Interviewer: The target is a polar amino acid transport system substrate-binding protein from the Telluria group, possibly just one domain of it.

Target sequence: MGKLLLALLLGCVAAGCRAEQVTMYLMAVPPLTLNDPERKGVAGDIALEALRRAGYDVRLEVVPSNRALAIVAHPSARNLLIIPLARVAPRENRYTWIAPLAKVNRAFFSLKKSVRTFGEARASFHAIGVSRGTAGLHILREEGFSGDQIRELNQAQTPPKMLLQHRIDAWYGPLAEGKELLLSAEAAAKTFVSPPLGPTYNYLACSLSCQPQMAARLAEALAQMEMDGSARSIREKYGWIDN

Starting minibinder sequence: SFNSFDEVYEAFGSEMREALIDVFDEKGLYEDDDNFDFDDDGILTFNIDEEDLEELIAEAKKRIQ

Folding the sequences together gives this model.
Amino acid sequence: MGKLLLALLLGCVAAGCRAEQVTMYLMAVPPLTLNDPERKGVAGDIALEALRRAGYDVRLEVVPSNRALAIVAHPSARNLLIIPLARVAPRENRYTWIAPLAKVNRAFFSLKKSVRTFGEARASFHAIGVSRGTAGLHILREEGFSGDQIRELNQAQTPPKMLLQHRIDAWYGPLAEGKELLLSAEAAAKTFVSPPLGPTYNYLACSLSCQPQMAARLAEALAQMEMDGSARSIREKYGWIDN
Amino acid sequence: SFNSFDEVYEAFGSEMREALIDVFDEKGLYEDDDNFDFDDDGILTFNIDEEDLEELIAEAKKRIQ
Repeated sequence: MGKLLLALLLGCVAAGCRAEQVTMYLMAVPPLTLNDPERKGVAGDIALEALRRAGYDVRLEVVPSNRALAIVAHPSARNLLIIPLARVAPRENRYTWIAPLAKVNRAFFSLKKSVRTFGEARASFHAIGVSRGTAGLHILREEGFSGDQIRELNQAQTPPKMLLQHRIDAWYGPLAEGKELLLSAEAAAKTFVSPPLGPTYNYLACSLSCQPQMAARLAEALAQMEMDGSARSIREKYGWIDN
Repeated sequence: SFNSFDEVYEAFGSEMREALIDVFDEKGLYEDDDNFDFDDDGILTFNIDEEDLEELIAEAKKRIQ
């Protein structure tokens, strides 16, 4: 009786009707997510609005990506949200997938040749750069690229550097990232870009142990944002054209 | 040796995994994505010299004792 009354009084006073708190890990993955006081990126702004609509007060944790992944993948983690998380087969059973936030188109970028299909890329490029630890690596393996063709790039081995030094024939990665890194530089005027090949979907995800009611409320909020055009408005603000 | 937080968890339990995550943060390991990789099952793995990893694990053990 006293615990219930105290909880009700605390809830009413604290809430002035305050929302339940949830923790969300933000991995900074420009332009999907940004560590900026006013702009959290296309995926960040969509997720934060969904949290607001679902009635949650968010504790946002901006940390290095591998720290966020280690924390959220903890077997004892409960109700920990994470953005943006690419949904790929190796991850399928390791997280609770609430709803997609962004479709990420991928393409081949090359100074040597334009290709239109994975088959043409396999035949044309003998050294394809892909950033270590990204969905692109998994996609190339599933599409039958040999280990001899794949070059996993570390942080120092940037796509412009590797292409200009002829250490790779092509870079395979997110279309928006490649445009920012390769098409904004003077040498980028000679860069061939394939059509979109092998899209991934970046999700609002949760630890494997995730309260079903929270996951359902957030999924519903995201669906409402698509229906009422607010998600589209956010994508337009960031120039995130849905292709 | 242990090559992932999952292997540390399986060998030593939850407190050790949590301690090692914190040791990695304090030592700046997350500032360089090259210290990590992912295996074919999507598990986050370490790309750290074995001698350095043993020292990090020993530090985490000390914290939970």

Where is the site?

Designer: It spans the target's helical stretch from Asn66 to Ala73, neighbouring loops, and a patch around His138 and Arg141. Every structure and outcome here is a computed estimate, with nothing measured.

Interviewer: Round one replaces a binder loop residue, p.Asp40Gln. What happens?

Designer: The model makes it far less likely to bind than the starting design, our parent. Asp40 forms a salt bridge with target Arg141. Neutral glutamine gives no reliable pose, suggesting the charge matters.

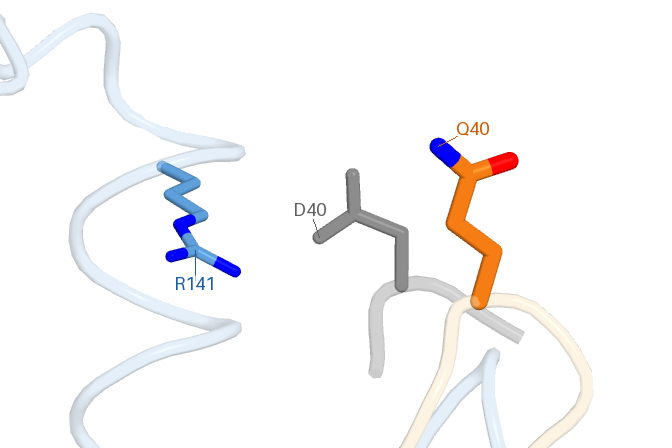
The p.Asp40Gln replacement near Arg141, with the old side chain gray, the new orange and target residues blue. Each close-up shows one of several predicted models, with close polar atoms joined by dashes; the text counts only contacts that most of the models share.

Interviewer: And p.Ile21Val/p.Asp25Tyr/p.Asp32Ala?

Designer: Binding becomes far less likely, by the model. In the binder's second helix, Ile21 rests against target Ala70 and Ile71, and Asp25 pairs with target Arg67; loop residue Asp32 only grazes target Gln155. Lost bulk or charge could explain the uncertain pose.

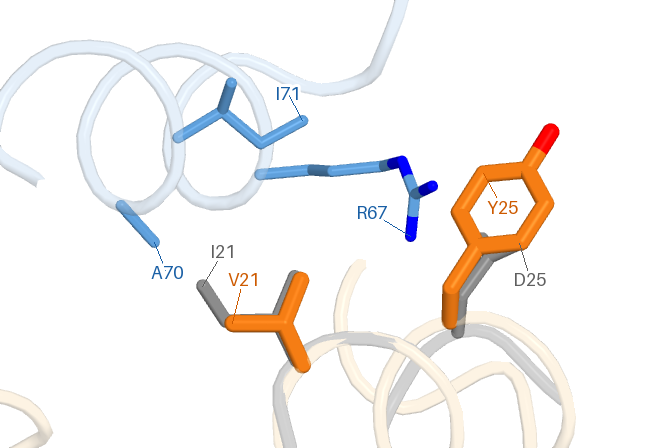
An overlay of p.Ile21Val/p.Asp25Tyr on the parent's pose, near Arg67, Ala70 and Ile71.

Interviewer: What about p.Asp22Ser/p.Asp33Gln/p.Ile43Phe?

Designer: Far less likely to bind, the model says, with no dependable placement. Binder Asp22 forms a salt bridge with target Arg67, Asp33 hydrogen-bonds to target Asn66 and Gln155, and Ile43 lies against target Arg94. Any of these replacements could be responsible.

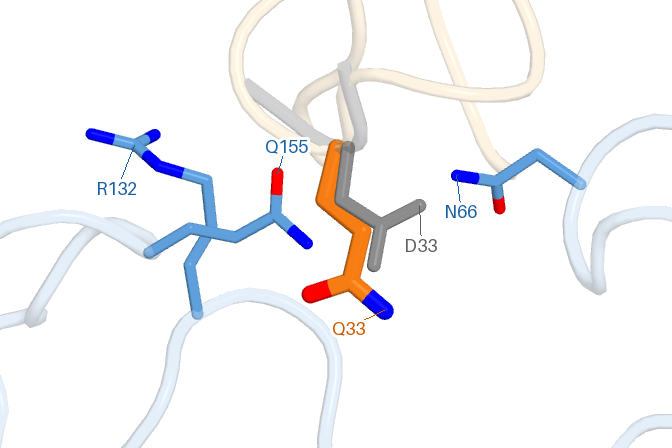
An overlay of p.Asp33Gln near Asn66, Arg132 and Gln155.

Interviewer: Next comes p.Ile21Tyr/p.Asp33Glu/p.Phe36Tyr.

Designer: Its predicted chance of binding falls sharply. All three side chains grow, including Phe36 on the binder's first strand, against target Asn66. Crowding is plausible, but the pose is too uncertain to tell.

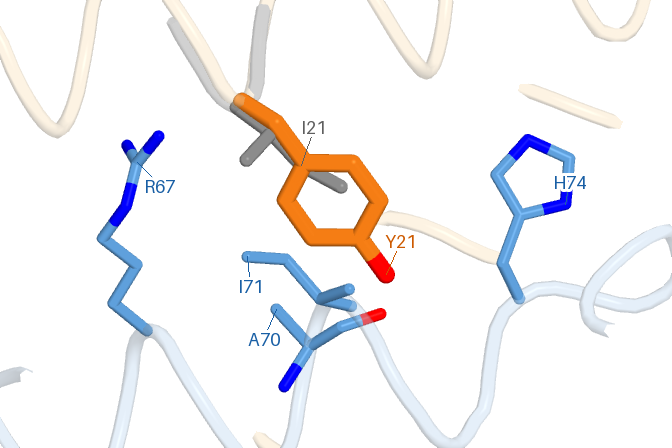
An overlay of p.Ile21Tyr near Arg67, Ala70, Ile71 and His74.

Interviewer: How does p.Ser14Gly/p.Tyr30Val/p.Phe36Trp fare?

Designer: The model finds it much less likely to bind and cannot place it reliably. Glycine lacks the hydroxyl that Ser14 offers target His74, valine lacks the ring that loop residue Tyr30 lays across target Pro64, Asn66 and Arg67, and tryptophan adds bulk.

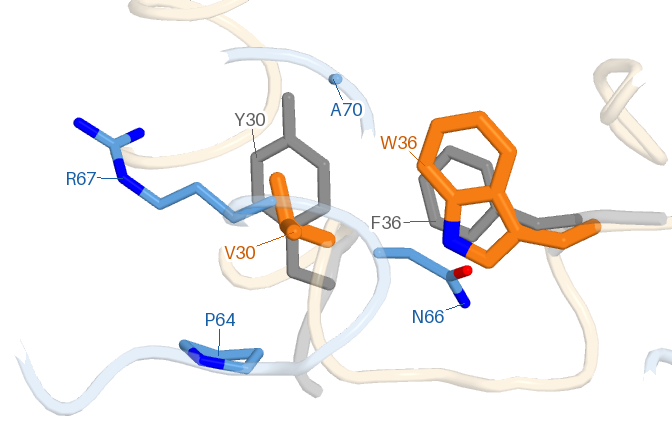
An overlay of p.Tyr30Val/p.Phe36Trp near Pro64, Asn66 and Arg67.

Interviewer: And p.Ser14Trp alone?

Designer: That is far less likely to bind, by the model, and its position is unresolved. A large ring replaces the small hydrogen-bonding partner of target His74, so this helix position may need compactness, a hydroxyl, or both.

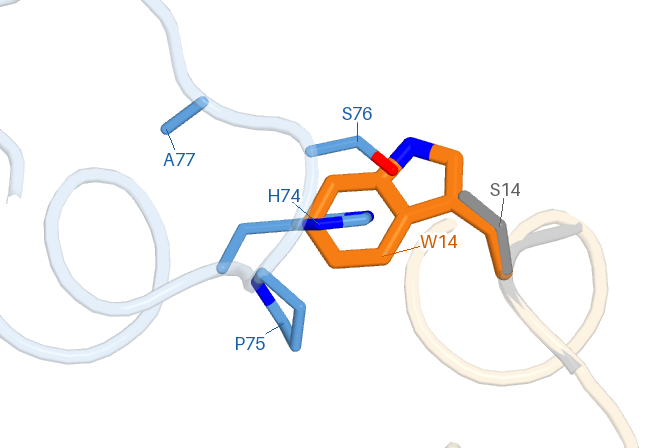
An overlay of p.Ser14Trp near His74, Pro75 and Ser76.

Interviewer: What does p.Leu44Phe do, on the binder's second strand?

Designer: It makes predicted binding much less likely. Leu44 nestles against target Asn66 and Ala70. Phenylalanine is also hydrophobic but yields no trustworthy pose, which points to shape or size.

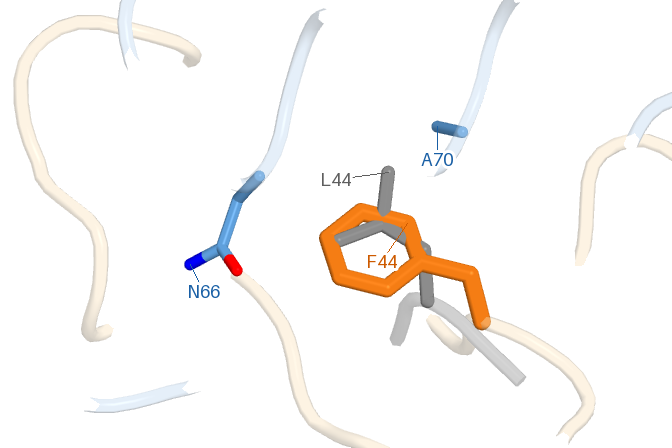
The p.Leu44Phe replacement beside Asn66 and Ala70.

Interviewer: And p.Glu31Gln, in a loop?

Designer: By the model, far less likely to bind, with no clear pose. Binder Glu31 merely brushes target Gln155, so the contacts don't explain it.

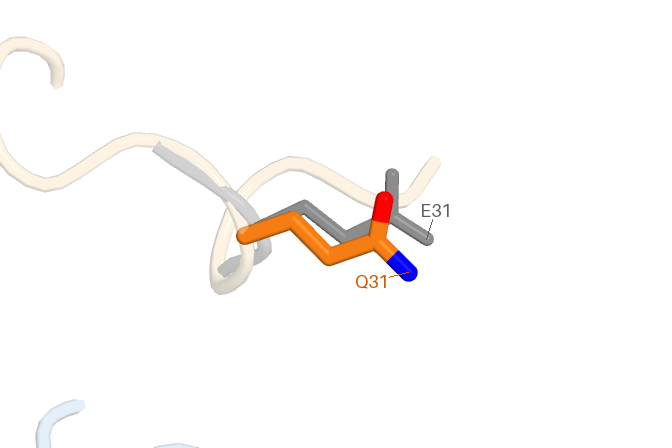
An overlay of p.Glu31Gln, with no target residue close enough to draw.

Interviewer: What about p.Ile43Val, on the second strand?

Designer: This is more likely to bind, by the model, and becomes the parent. Isoleucine leans on target Arg94, whereas the shorter valine hardly reaches it, and binder Asp33 stops packing against target Gln155. Those losses don't explain the gain, though valine generally suits strands.

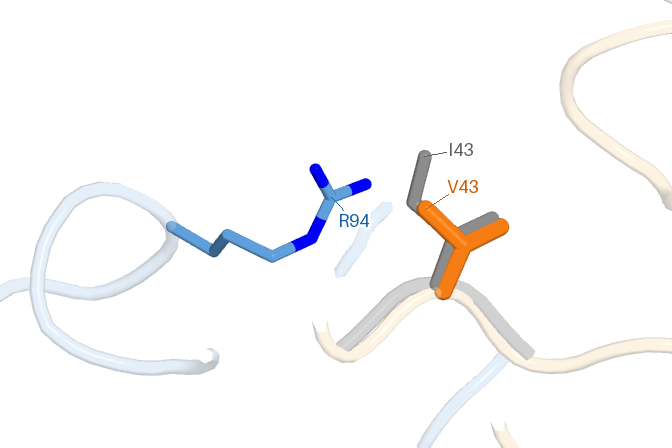
The p.Ile43Val replacement beside Arg94.

Interviewer: Then p.Arg17Tyr/p.Asp32Ser/p.Asp33Pro?

Designer: The model rates it more likely to bind, so all three are carried forward with Val43. In the second helix, Tyr17 keeps arginine's packing on target His74 and Pro75 and its hydrogen bond to Ala70's backbone, and adds one to His74. Pro33 trades a hydrogen bond with target Asn66 for packing against Gln155, which Ser32 still only skims. Binder Ile21 gains packing on target Ile71, while binder Phe36 loses a backbone hydrogen bond to target Arg132. Tyrosine's ring and hydroxyl may suit this patch, and proline may stiffen the loop, but neither is isolated.

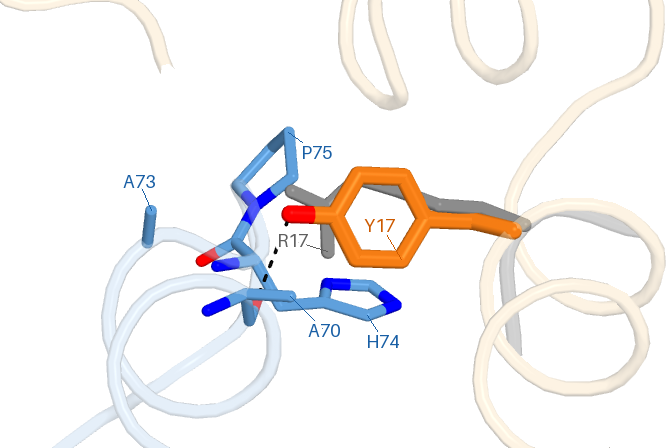
The p.Arg17Tyr replacement among Ala70, Ala73, His74 and Pro75.

Interviewer: How about p.Tyr17Leu/p.Glu18Phe/p.Ile21Phe?

Designer: Much less likely to bind than the new parent, says the model, which settles on no pose. Leucine and phenylalanine cannot supply the side-chain hydrogen bonds that Tyr17 and Glu18 make around target His74, and a ring at 21 may crowd target Ala70 and Ile71.

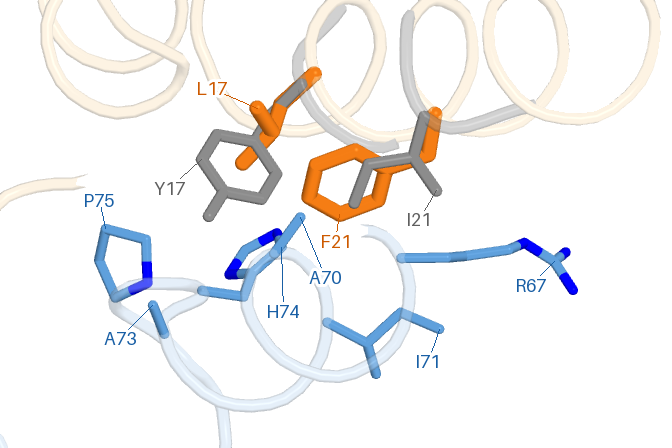
An overlay of p.Tyr17Leu/p.Ile21Phe near Ala70, Ile71, His74 and Pro75.

Interviewer: And p.Tyr17Phe/p.Glu18Lys/p.Tyr30Ala?

Designer: The modelled likelihood of binding drops steeply, and the placement is unreliable. The binder loses a hydroxyl and reverses a charge beside target His74, and loses its ring against target Arg67. These effects can't be separated.

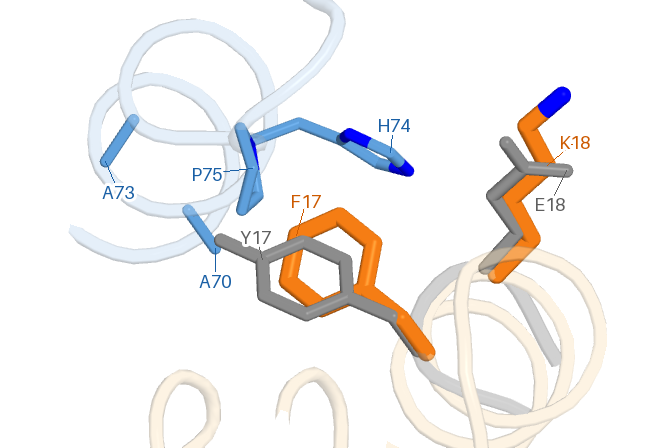
An overlay of p.Tyr17Phe/p.Glu18Lys near Ala70, His74 and Pro75.

Interviewer: What comes of p.Phe5Trp/p.Asp25Asn/p.Asp41Leu?

Designer: A design far less likely to bind, by the model, without a credible pose. Phe5, in the first helix, touches target Ala70, Asp25 now just packs against target Arg67, and loop residue Asp41 grazes target Pro90 and Arg94. Added bulk or lost acidity near those arginines might be responsible.

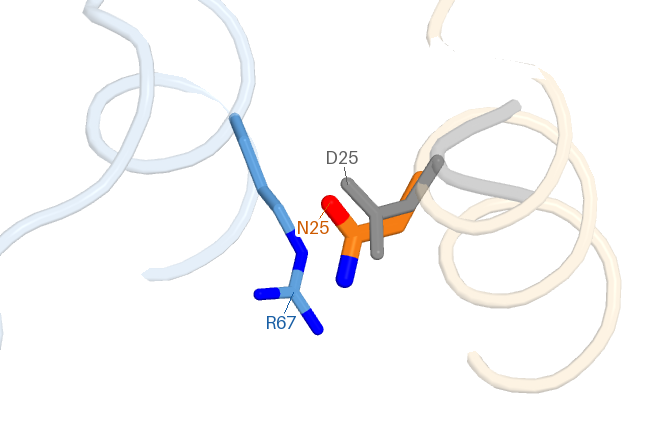
An overlay of p.Asp25Asn near Arg67.

Interviewer: And p.Tyr17Glu/p.Tyr30Phe/p.Gly42Tyr?

Designer: The model judges binding far less likely and leaves the pose uncertain. Position 17 loses its ring and 30 its hydroxyl. Gly42, on the second strand, hydrogen-bonds through its backbone to target Pro90 and Arg94, a close approach that tyrosine could obstruct.

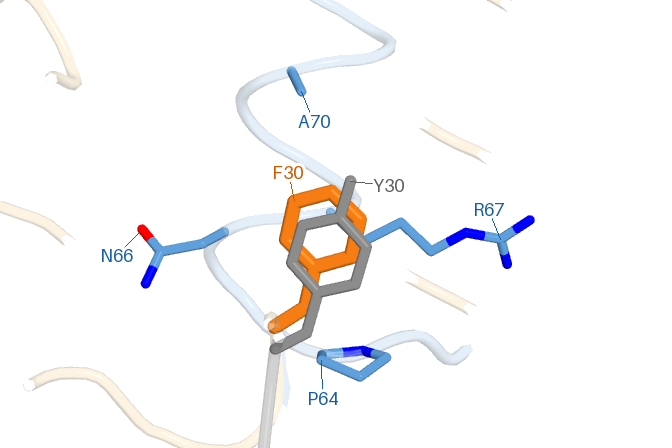
An overlay of p.Tyr30Phe near Pro64, Asn66 and Arg67.

Interviewer: What about p.Pro33Ala/p.Asp37Ala/p.Phe38His?

Designer: It is less likely to bind, by the model. On the first strand, Phe38 packs among target Val88, Arg91, Gly133, Thr134 and His138; the more polar histidine only brushes Asn66, Leu69 and Arg91. Ala37 loses aspartate's hydrogen bond to target Gly133's backbone, though it also removes a like charge near target Glu152. Ala33 gives up packing on target Gln155 and skims Asn66. Binder Tyr9 gains contact with target His74, apparently too little to compensate.

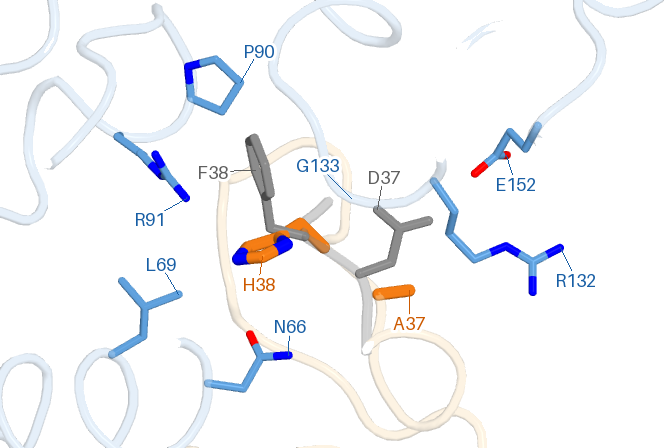
The p.Asp37Ala/p.Phe38His replacements near Leu69, Arg91, Gly133 and Glu152.

Interviewer: And p.Tyr30Arg alone?

Designer: Predicted binding is far less likely, with no firm pose. Tyrosine covers target Pro64, Asn66 and Arg67. Arginine lacks that flat ring and may be repelled by Arg67.

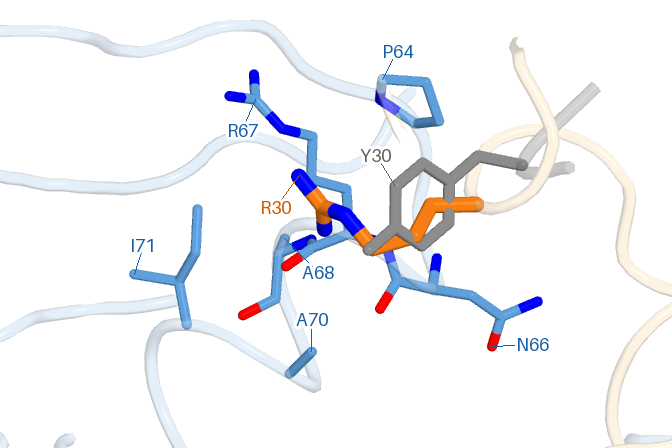
An overlay of p.Tyr30Arg near Pro64, Asn66 and Arg67.

Interviewer: How does p.Glu18Thr/p.Ser32Glu/p.Gly42Trp do?

Designer: The model considers it much less likely to bind, and its placement is doubtful. Threonine may fall short of target His74, glutamate adds charge at the interface's edge, and tryptophan may block the backbone's approach to target Pro90 and Arg94.

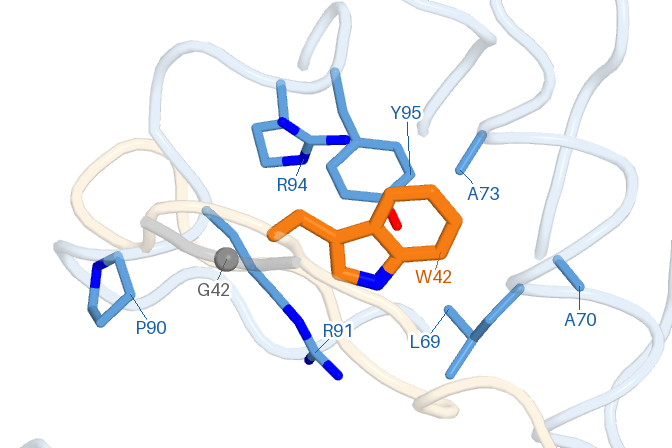
An overlay of p.Gly42Trp near Pro90, Arg91 and Arg94.

Interviewer: Which design comes out best overall?

Designer: The one from round ten, carrying p.Arg17Tyr/p.Asp32Ser/p.Asp33Pro/p.Ile43Val. By the model, it is far more likely to bind than the start, with a confidently predicted interface.

Its sequence: SFNSFDEVYEAFGSEMYEALIDVFDEKGLYESPDNFDFDDDGVLTFNIDEEDLEELIAEAKKRIQ

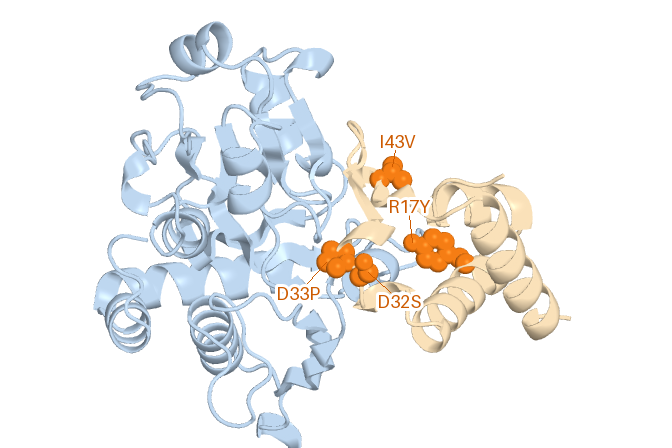
The final complex, with the target pale blue, the binder pale orange and changed side chains as orange spheres.

Interviewer: So what does this target want from a binder?

Designer: The predictions favor acidic Asp6, Asp22 and Asp40 facing target Arg94, Arg67 and Arg141, and hydrogen-bonding Ser14, Tyr17 and Glu18 around target His74. They favor hydrophobic Phe5, Ile21 and Leu44 around target Ala70, aromatic Tyr30 and Phe36 against target Asn66, and Phe38 beside target Val88 and His138. Pro33 packs against target Gln155, Gly42 lets the backbone come close, and valine beats isoleucine at 43.

Single replacements argue against big rings at 14 or 44, arginine at 30, and glutamine for the acids at 31 or 40. Bulk at 21 or 42 and histidine at 38 also look unfavorable, though that evidence comes only from combined replacements.